A phenylalanine near the end of a helix is the landmark of this site on a HEAT repeat domain-containing protein from Bacillales. The starting binder, an antibody Fv, surrounds it with side chains from both its heavy chain (HC) and light chain (LC). Every structure and outcome here is computed rather than measured.

Target: MALYGEEFDLIQDTLVKFSNSEDENIRGIAILCYGDLARIYGNIDKNLVLPIVSKGLKDKSSFVKGHSNSALDDIKFFVK

Starting Fv: VH: EVQLLESGPGLVKPSQTLSLTCTVSGGSVSSSDYIWSWIRQHPGKGLEWIGYIYNKEDTNYNPSLKSRVAMSVDTSKNQFSLTLSSVTAADTAVYYCARYKLGTSYFDIWGQGTLVTVSS VL: DIQMTQSPSSLSASVGDRVTIACRASQSIETTLNWYQQKPGKAPKLLIYAADTLQSGVPSRFSGSGSGTDFTLTISSVRPEDFATYFCQQNENRLSTFGQGTKVDIK

Co-folded model of the target and the binder:
């Protein structure tokens, strides 16, 4: 079932909180999920998401950095 | 273990169409996790990306070659192919097929390359 | 369309030398920059991805750095097997482009 408008926005907003988790696993998976949304829907709220991914690329955790690189690659390929 | 192997004629005459095929073994050309690409290297020079095909029909090509390039997938033979029309000596190069793994940002598997010479 | 410019085009080094190769993108690509090594008659081999992450099996004498537009590949102490041509590569806007290459020769 495709997500529409309100639900898509809600999921993106909910992931913001998880992307700031002190737990690197939660933080990394939240960022990976933005990449998954880009793959599935071909769209993302770039103003919301790109700052989060950019911060993740500089994260001290290699897990978060890796998932941020993956999410950025997905966004660059699938969005627009 | 996934392997890519280029095949096609090594010599093509000017104005003809160059056709190359890449055979994928140990994996599926139909996977949505991978982008199937062609890259060439002119003698003594660098690498030139030609383009890709994704999910059997989503293509994107180097703007400098776009008017002459087409790519396709044959799922029954587990192959993807390149055609380059109206060739000249400037198209003489080693042609590589390569797999790009989505989510990693790089070409992770390359064929060994095949030399194509365009000569009268 | 993003151009990738490498410098130098070629260099000579002795075994044990520190080698530094630069790559400049015409627009920011954040950290989405890869480095490949190519030996004569062989396909390119990935060394570094995401600007600074070594691919599995790549010796620790290789390192990468940079972000935005300016990137560097460094070989801390060149070994005989490192004499090859090196390429940077990026994928912005669904278009892959490579630098023109840097040939590292024995002095």
């Amino acid at each position: 079932m495709a997500l529409y408008g309100e639900e898509f926005d809600l999921i993106q907003d909910t992931l913001v909180k998880f992307s700031n988790s002190e737990d690197e696993n939660i933080r990394g998976i939240a960022i990976l999920c933005y990449g998954d949304l880009a793959r599935i829907y071909g769209n993302i709220d770039k103003n919301l998401v790109l700052p989060i991914v950019s911060k993740g690329l500089k994260d001290k955790s290699s897990f978060v950095k890796g998932h941020s690189n993956s999410a950025l690659d997905d966004i660059k390929f699938f969005v627009k | 273990e996934v392997q890519l192997l280029e095949s096609g004629p090594g010599l093509v005459k000017p104005s003809q169409t160059l056709s190359l095929t890449c055979t994928v073994s140990g994996g599926s050309v139909s996977s949505s996790d991978y982008i199937w690409s062609w890259i060439r290297q002119h003698p003594g020079k660098g690498l030139e990306w030609i383009g890709y095909i994704y999910n059997k029909e989503d293509t994107n090509y180097n703007p400098s070659l776009k008017s002459r390039v087409a790519m396709s997938v044959d799922t029954s033979k587990n192959q993807f192919s390149l055609t380059l029309s109206s060739v000249t000596a400037a198209d003489t190069a080693v042609y590589y097929c390569a797999r790009y793994k989505l989510g990693t940002s790089y070409f992770d598997i390359w064929g060994q390359g095949t030399l194509v010479t365009v000569s009268s | 369309d993003i151009q990738m410019t490498q410098s130098p085009s070629s260099l000579s080094a002795s075994v044990g030398d520190r080698v530094t190769i630069a790559c400049r993108a015409s627009q920011s690509i954040e950290t989405t920059l890869n480095w490949y090594q190519q030996k004569p008659g062989k396909a390119p081999k990935l060394l570094i991805y995401a600007a600074d992450t070594l691919q599995s099996g790549v010796p620790s004498r290789f390192s990468g750095s940079g972000s935005g537009t300016d990137f560097t590949l460094t070989i801390s102490s060149v070994r005989p097997e490192d004499f090859a041509t090196y390429f940077c590569q990026q994928n912005e806007n669904r278009l892959s482009t490579f630098g023109q290459g840097t040939k590292v020769d024995i002095k």

Antibody residues are marked HC or LC and numbered sequentially along each chain; unmarked residues, such as the landmark Phe77, are the target's. Each trial is compared with the parent sequence, the best design so far.

## HC 56 and LC 32

What does HC Lys56Gly + LC Thr32Val do? Predicted affinity is lower, and no reliable pose emerges. In the parent, HC Lys56 has no steady contact, while LC Thr32 rests on Leu72 and hydrogen-bonds to Lys76. Valine lacks that hydroxyl and glycine can loosen a loop, but their effects cannot be separated.

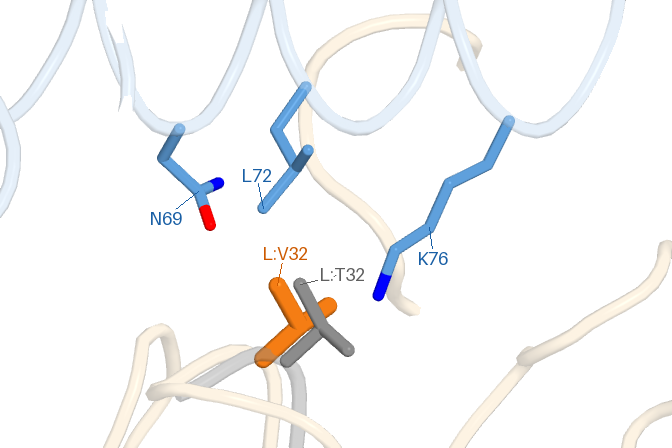
LC Thr32Val near Asn69, Leu72 and Lys76, with the old side chain gray, the new one orange and target residues blue. Dashes in these pictures mark polar contacts in a single prediction; a bond that most other predictions lack is treated as absent in the text.

## LC 30

How does LC Glu30Leu fare? It is predicted to bind more tightly and becomes the parent sequence. The CDR-L1 glutamate forms a salt bridge with Lys76, whereas leucine packs against Leu57 and Leu72. Covering this nonpolar patch seems worth more than the ion pair, perhaps because LC Glu92 already partners Lys76.

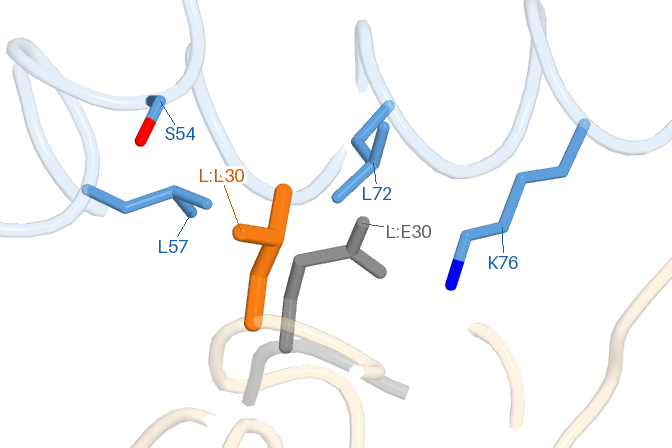
LC Glu30Leu with Ser54, Leu57, Leu72 and Lys76.

## LC 52

What about LC Asp52Ser? It is expected to reduce affinity, so the aspartate stays. Its salt bridge from CDR-L2 to Lys65 disappears, and the neutral serine finds no lasting partner. LC Ala50 also loses its contact with Asn69, suggesting that the ion pair helps seat the loop.

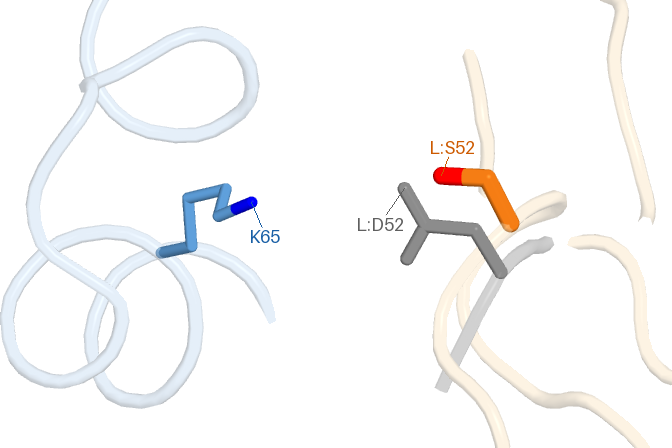
LC Asp52Ser beside Lys65.

## HC 103, HC 104 and LC 93

What follows from HC Gly103Arg + HC Thr104Lys + LC Asn93Asp? Predicted affinity is higher, and all three carry forward. The CDR-H3 glycine offers only a backbone hydrogen bond to Asp73. Arginine keeps it, adds one to Ser70, lies against Leu32, Ser70 and Asp74, and forms salt bridges with Asp36 and Asp74, despite the like charge of nearby Arg39. HC Ser105 also gains a hydrogen bond to Asn69.

The other two positions only graze the target, before and after. Arginine is the likeliest contributor, though this trial does not isolate it.

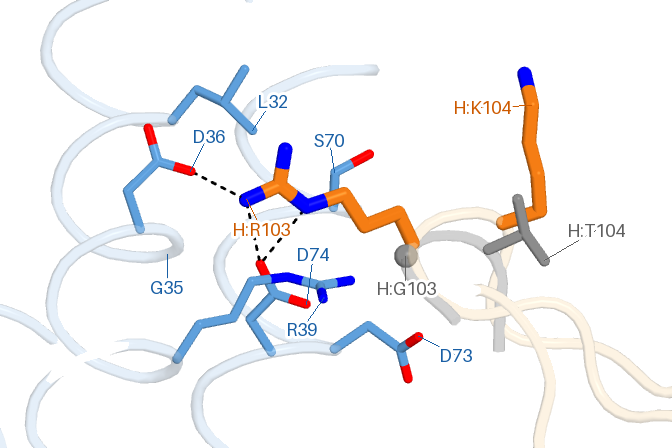
HC Gly103Arg + HC Thr104Lys near Leu32, Asp36, Arg39, Ser70, Asp73 and Asp74.

## HC 52, 103 and 105

Where does HC Tyr52Met + HC Arg103Leu + HC Ser105Tyr lead? It is far inferior by the score, with no dependable model of the complex. HC Tyr52's ring leaves Phe77, leucine cannot pair with the aspartates, and a bulky tyrosine replaces the serine fitted against Asn69 and Asp73. Any of these could be responsible.

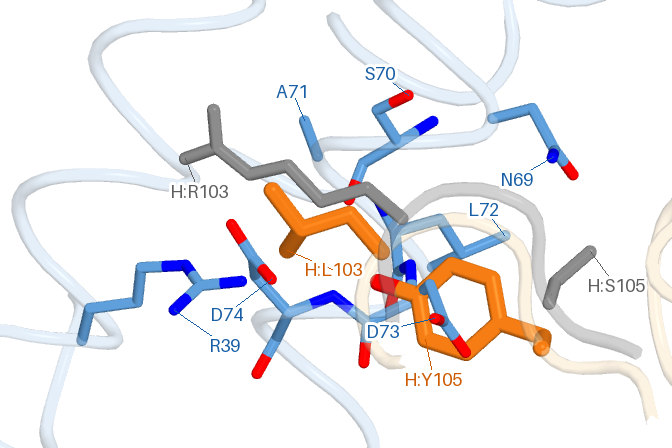
HC Arg103Leu + HC Ser105Tyr laid onto the parent's pose, near Asn69, Ser70, Asp73 and Asp74.

## HC 103, LC 32 and LC 94

How does HC Arg103Tyr + LC Thr32Ser + LC Arg94Ile compare? Predicted affinity is much lower, and the Fv's placement is uncertain. Tyrosine is large but lacks the charge that suits Asp36 and Asp74. Serine offers Leu72 and Lys76 less surface than threonine, and isoleucine replaces an arginine lying on Phe77. The parent stands.

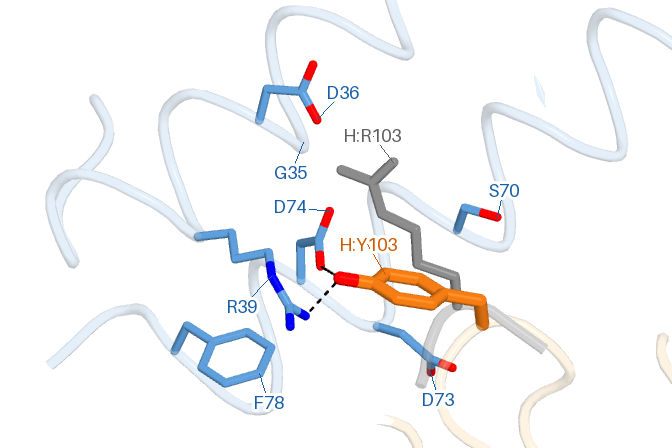
HC Arg103Tyr near Asp36, Arg39, Asp73, Asp74 and Phe78.

## HC 35, 102 and 103

What happens with HC Ile35Ala + HC Leu102Phe + HC Arg103Gly? The variant is predicted to bind far more weakly, with no trustworthy pose. Alanine shortens a side chain touching Phe77, phenylalanine enlarges one against Phe77 and Phe78, and glycine removes the salt bridges. Packing and charge may both suffer.

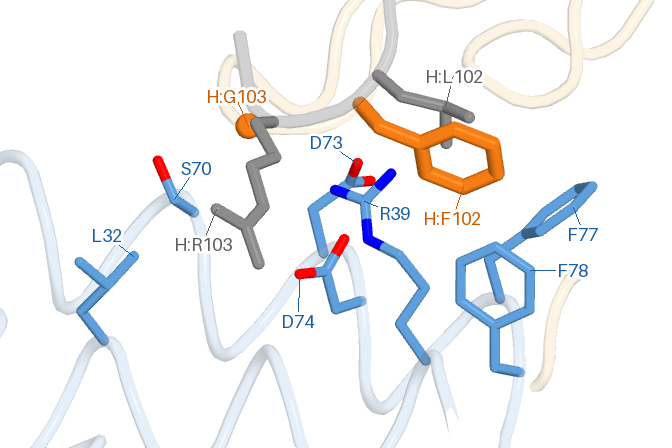
HC Leu102Phe + HC Arg103Gly near Leu32, Asp74, Phe77 and Phe78.

## HC 100, HC 103 and LC 30

What comes of HC Tyr100Lys + HC Arg103Gly + LC Leu30Asp? The set is expected to reduce affinity sharply, and its docking is unresolved. It removes the tyrosine that packs and hydrogen-bonds at Asp73, drops the arginine, and puts a charge where leucine covers Leu57 and Leu72. The new lysine evidently does not compensate.

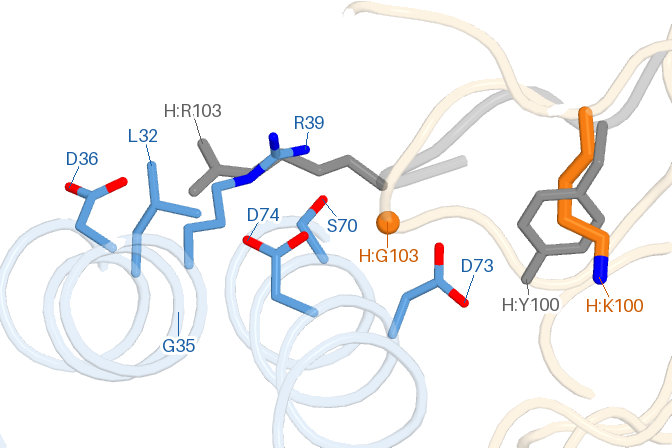
HC Tyr100Lys + HC Arg103Gly laid onto the parent's pose, near Asp36, Asp73 and Asp74.

## HC 54, HC 104 and LC 29

How does HC Tyr54Asn + HC Lys104Arg + LC Ile29Ser turn out? Predicted affinity falls steeply, and no clear pose remains. HC Tyr54 lies against Phe77 and Phe78, a poor setting for a small polar amide. The other two residues hardly reach the target, though changing them could disturb their loops.

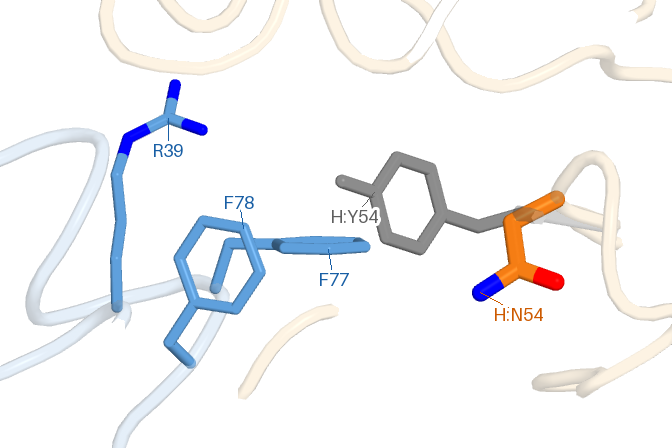
HC Tyr54Asn laid onto the parent's pose, near Arg39, Phe77 and Phe78.

## HC 32

What is the effect of HC Ser32Gln? Predicted affinity is essentially unchanged, and the parent is kept. Both residues merely brush Arg39, so this CDR-H1 position appears peripheral.

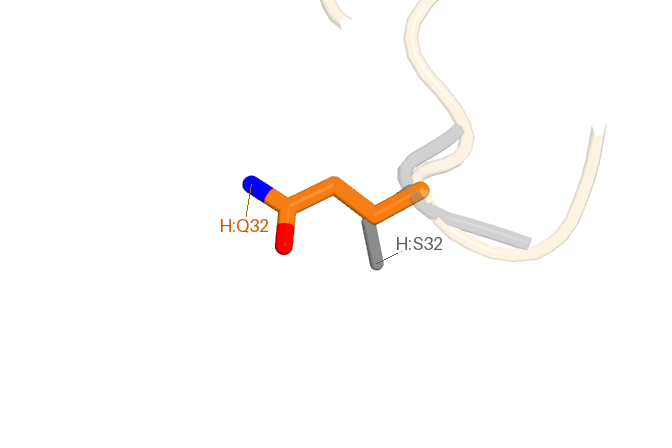
HC Ser32Gln, with no target residue close enough to be drawn.

## LC 94 and 96

What does LC Arg94Gly + LC Ser96Ile bring? The pair is expected to enhance affinity and joins the parent sequence. The CDR-L3 arginine touches Phe77 but sits near the like-charged Lys80. Glycine removes that charge and makes a backbone-to-backbone hydrogen bond with Lys76. Isoleucine just reaches Phe77, where serine has no steady contact.

LC Asn91 also gains a backbone hydrogen bond to Lys76 and packs against Phe77. The loop seems to settle closer, though neither substitution can take sole credit.

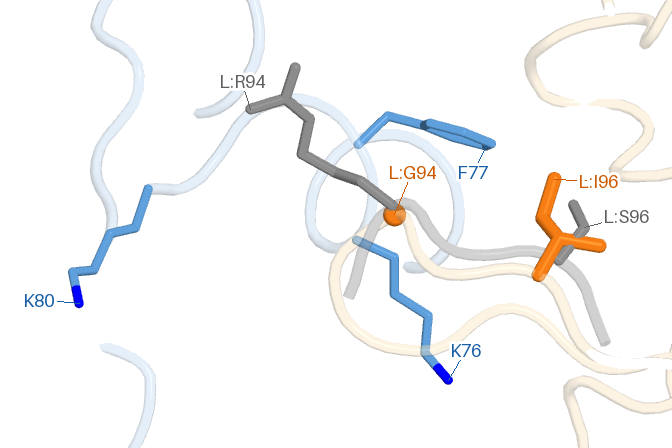
LC Arg94Gly + LC Ser96Ile near Lys76, Phe77 and Lys80.

## HC 54 and 103

What results from HC Tyr54Phe + HC Arg103Gly? It is much inferior by the score and has no credible pose. The first substitution only trims a hydroxyl from a ring now touching Phe78. The second removes the whole side chain engaging Asp36 and Asp74, making it the likelier cause.

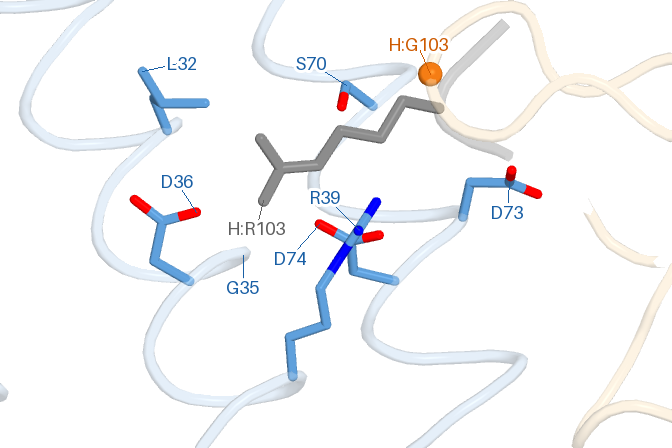
HC Arg103Gly near Leu32, Asp36, Ser70 and Asp74.

## HC 54, LC 32 and LC 91

And HC Tyr54Phe + LC Thr32Leu + LC Asn91Met? This variant is predicted to bind more tightly and becomes the parent. HC Phe54 contacts Phe77 as well as Phe78. LC Leu32 gives up threonine's hydrogen bond to Lys76 but packs along Leu72, Asp73 and Lys76. LC Met91 trades asparagine's backbone hydrogen bond for packing on Lys76, while still touching Phe77.

Elsewhere, LC Ile29 and LC Asp93 gain backbone hydrogen bonds to Lys76 and LC Glu92 packs against it, while HC Tyr100 loses contact with Phe77. Nonpolar side chains plausibly suit the lysine's long hydrocarbon stem. The threonine's hydroxyl looks dispensable here, so its loss may not explain the first trial.

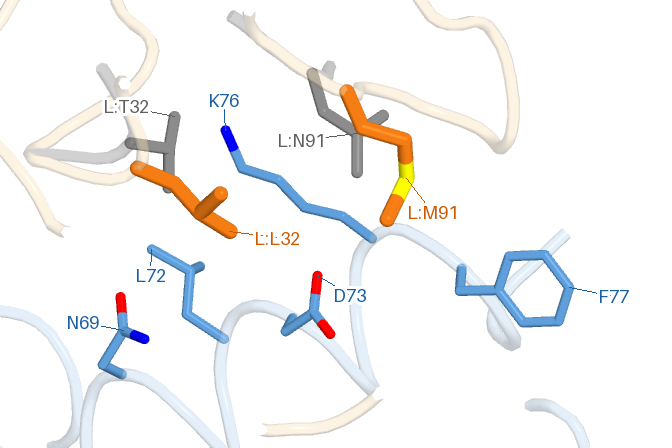
LC Thr32Leu + LC Asn91Met near Leu72, Asp73, Lys76 and Phe77.

## HC 103

What does HC Arg103Gln do on its own? Predicted affinity is far lower, so arginine stays. Glutamine keeps the backbone hydrogen bonds to Ser70 and Asp73 and hydrogen-bonds to Asp74, but loses the salt bridges and the Leu32 contact. The LC Asp52 bridge to Lys65 also goes. This isolated change suggests that arginine's charge and reach matter, consistent with every earlier replacement.

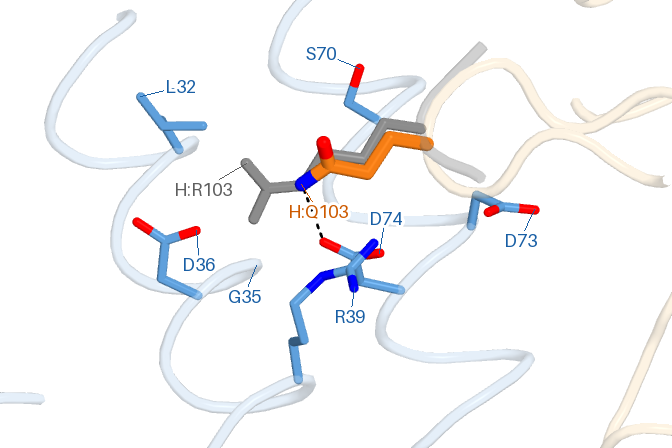
HC Arg103Gln near Leu32, Asp36, Ser70, Asp73 and Asp74.

## HC 104 and LC 94

How does HC Lys104Arg + LC Gly94Phe perform? It is expected to reduce affinity greatly, and no convincing complex forms. Phenylalanine may crowd the spot where glycine's backbone meets Lys76. HC Lys104 only skims Asn69 and Asp73, but both variants with arginine there score poorly, so that substitution cannot be excused.

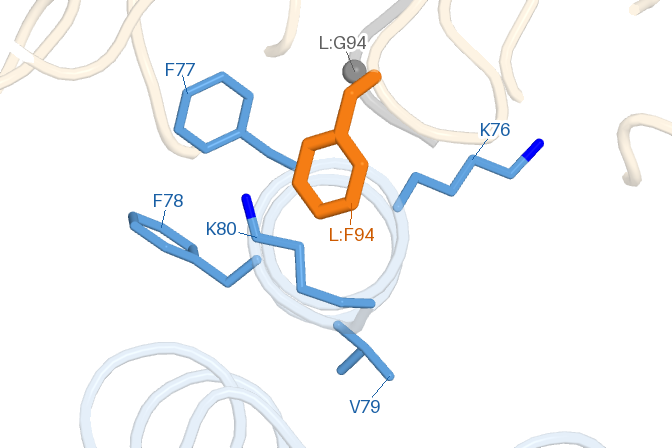
LC Gly94Phe laid onto the parent's pose, near Lys76, Phe77 and Lys80.

## HC 52, 54 and 105

What about HC Tyr52Ile + HC Phe54Met + HC Ser105Arg? It is predicted to bind much more weakly, with no settled orientation. Both CDR-H2 rings facing the target's phenylalanines are lost, and arginine may not fit where serine meets Asn69 and Asp73. The parent is retained.

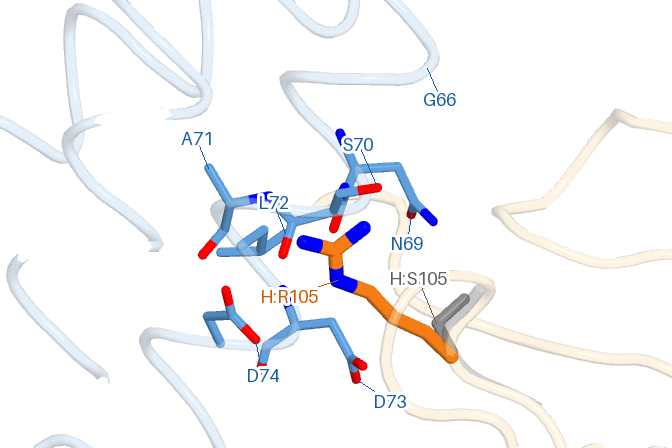
HC Ser105Arg laid onto the parent's pose, near Asn69, Ser70 and Asp73.

## What the target wants

The best design carries HC Tyr54Phe + Gly103Arg + Thr104Lys and LC Glu30Leu + Thr32Leu + Asn91Met + Asn93Asp + Arg94Gly + Ser96Ile. It is far superior to the start by the score, with a confidently modelled interface.

Final Fv: VH: EVQLLESGPGLVKPSQTLSLTCTVSGGSVSSSDYIWSWIRQHPGKGLEWIGYIFNKEDTNYNPSLKSRVAMSVDTSKNQFSLTLSSVTAADTAVYYCARYKLRKSYFDIWGQGTLVTVSS VL: DIQMTQSPSSLSASVGDRVTIACRASQSILTLLNWYQQKPGKAPKLLIYAADTLQSGVPSRFSGSGSGTDFTLTISSVRPEDFATYFCQQMEDGLITFGQGTKVDIK

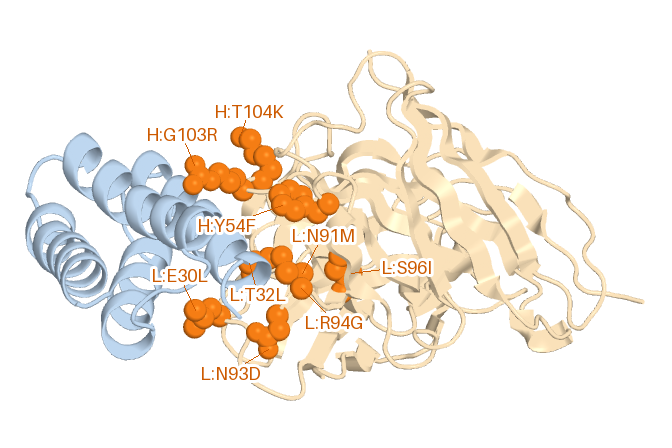
The final complex, with the target pale blue, the binder pale orange and side chains that differ from the start as orange spheres.

The predictions favor arginine at HC 103 for Asp36 and Asp74, aspartate at LC 52 for Lys65, and leucine at LC 30 for Leu57 and Leu72. These have the clearest support, from single substitutions.

Grouped changes suggest the rest. Phe77 and Phe78 suit a nonpolar cradle of HC Ile35, Tyr52, Phe54 and Leu102, while Asp73 is met by HC Tyr100 and the small HC Ser105. Lys76 suits packing from LC Leu32 and Met91, a salt bridge from LC Glu92, and backbone hydrogen bonds from LC 29, 93 and 94.

The predictions argue against neutral residues at HC 103 and against giving up the Lys65 ion pair or the nonpolar contact at LC 30. More tentatively, they discourage losing the CDR-H2 rings or adding bulk at HC 105 or LC 94.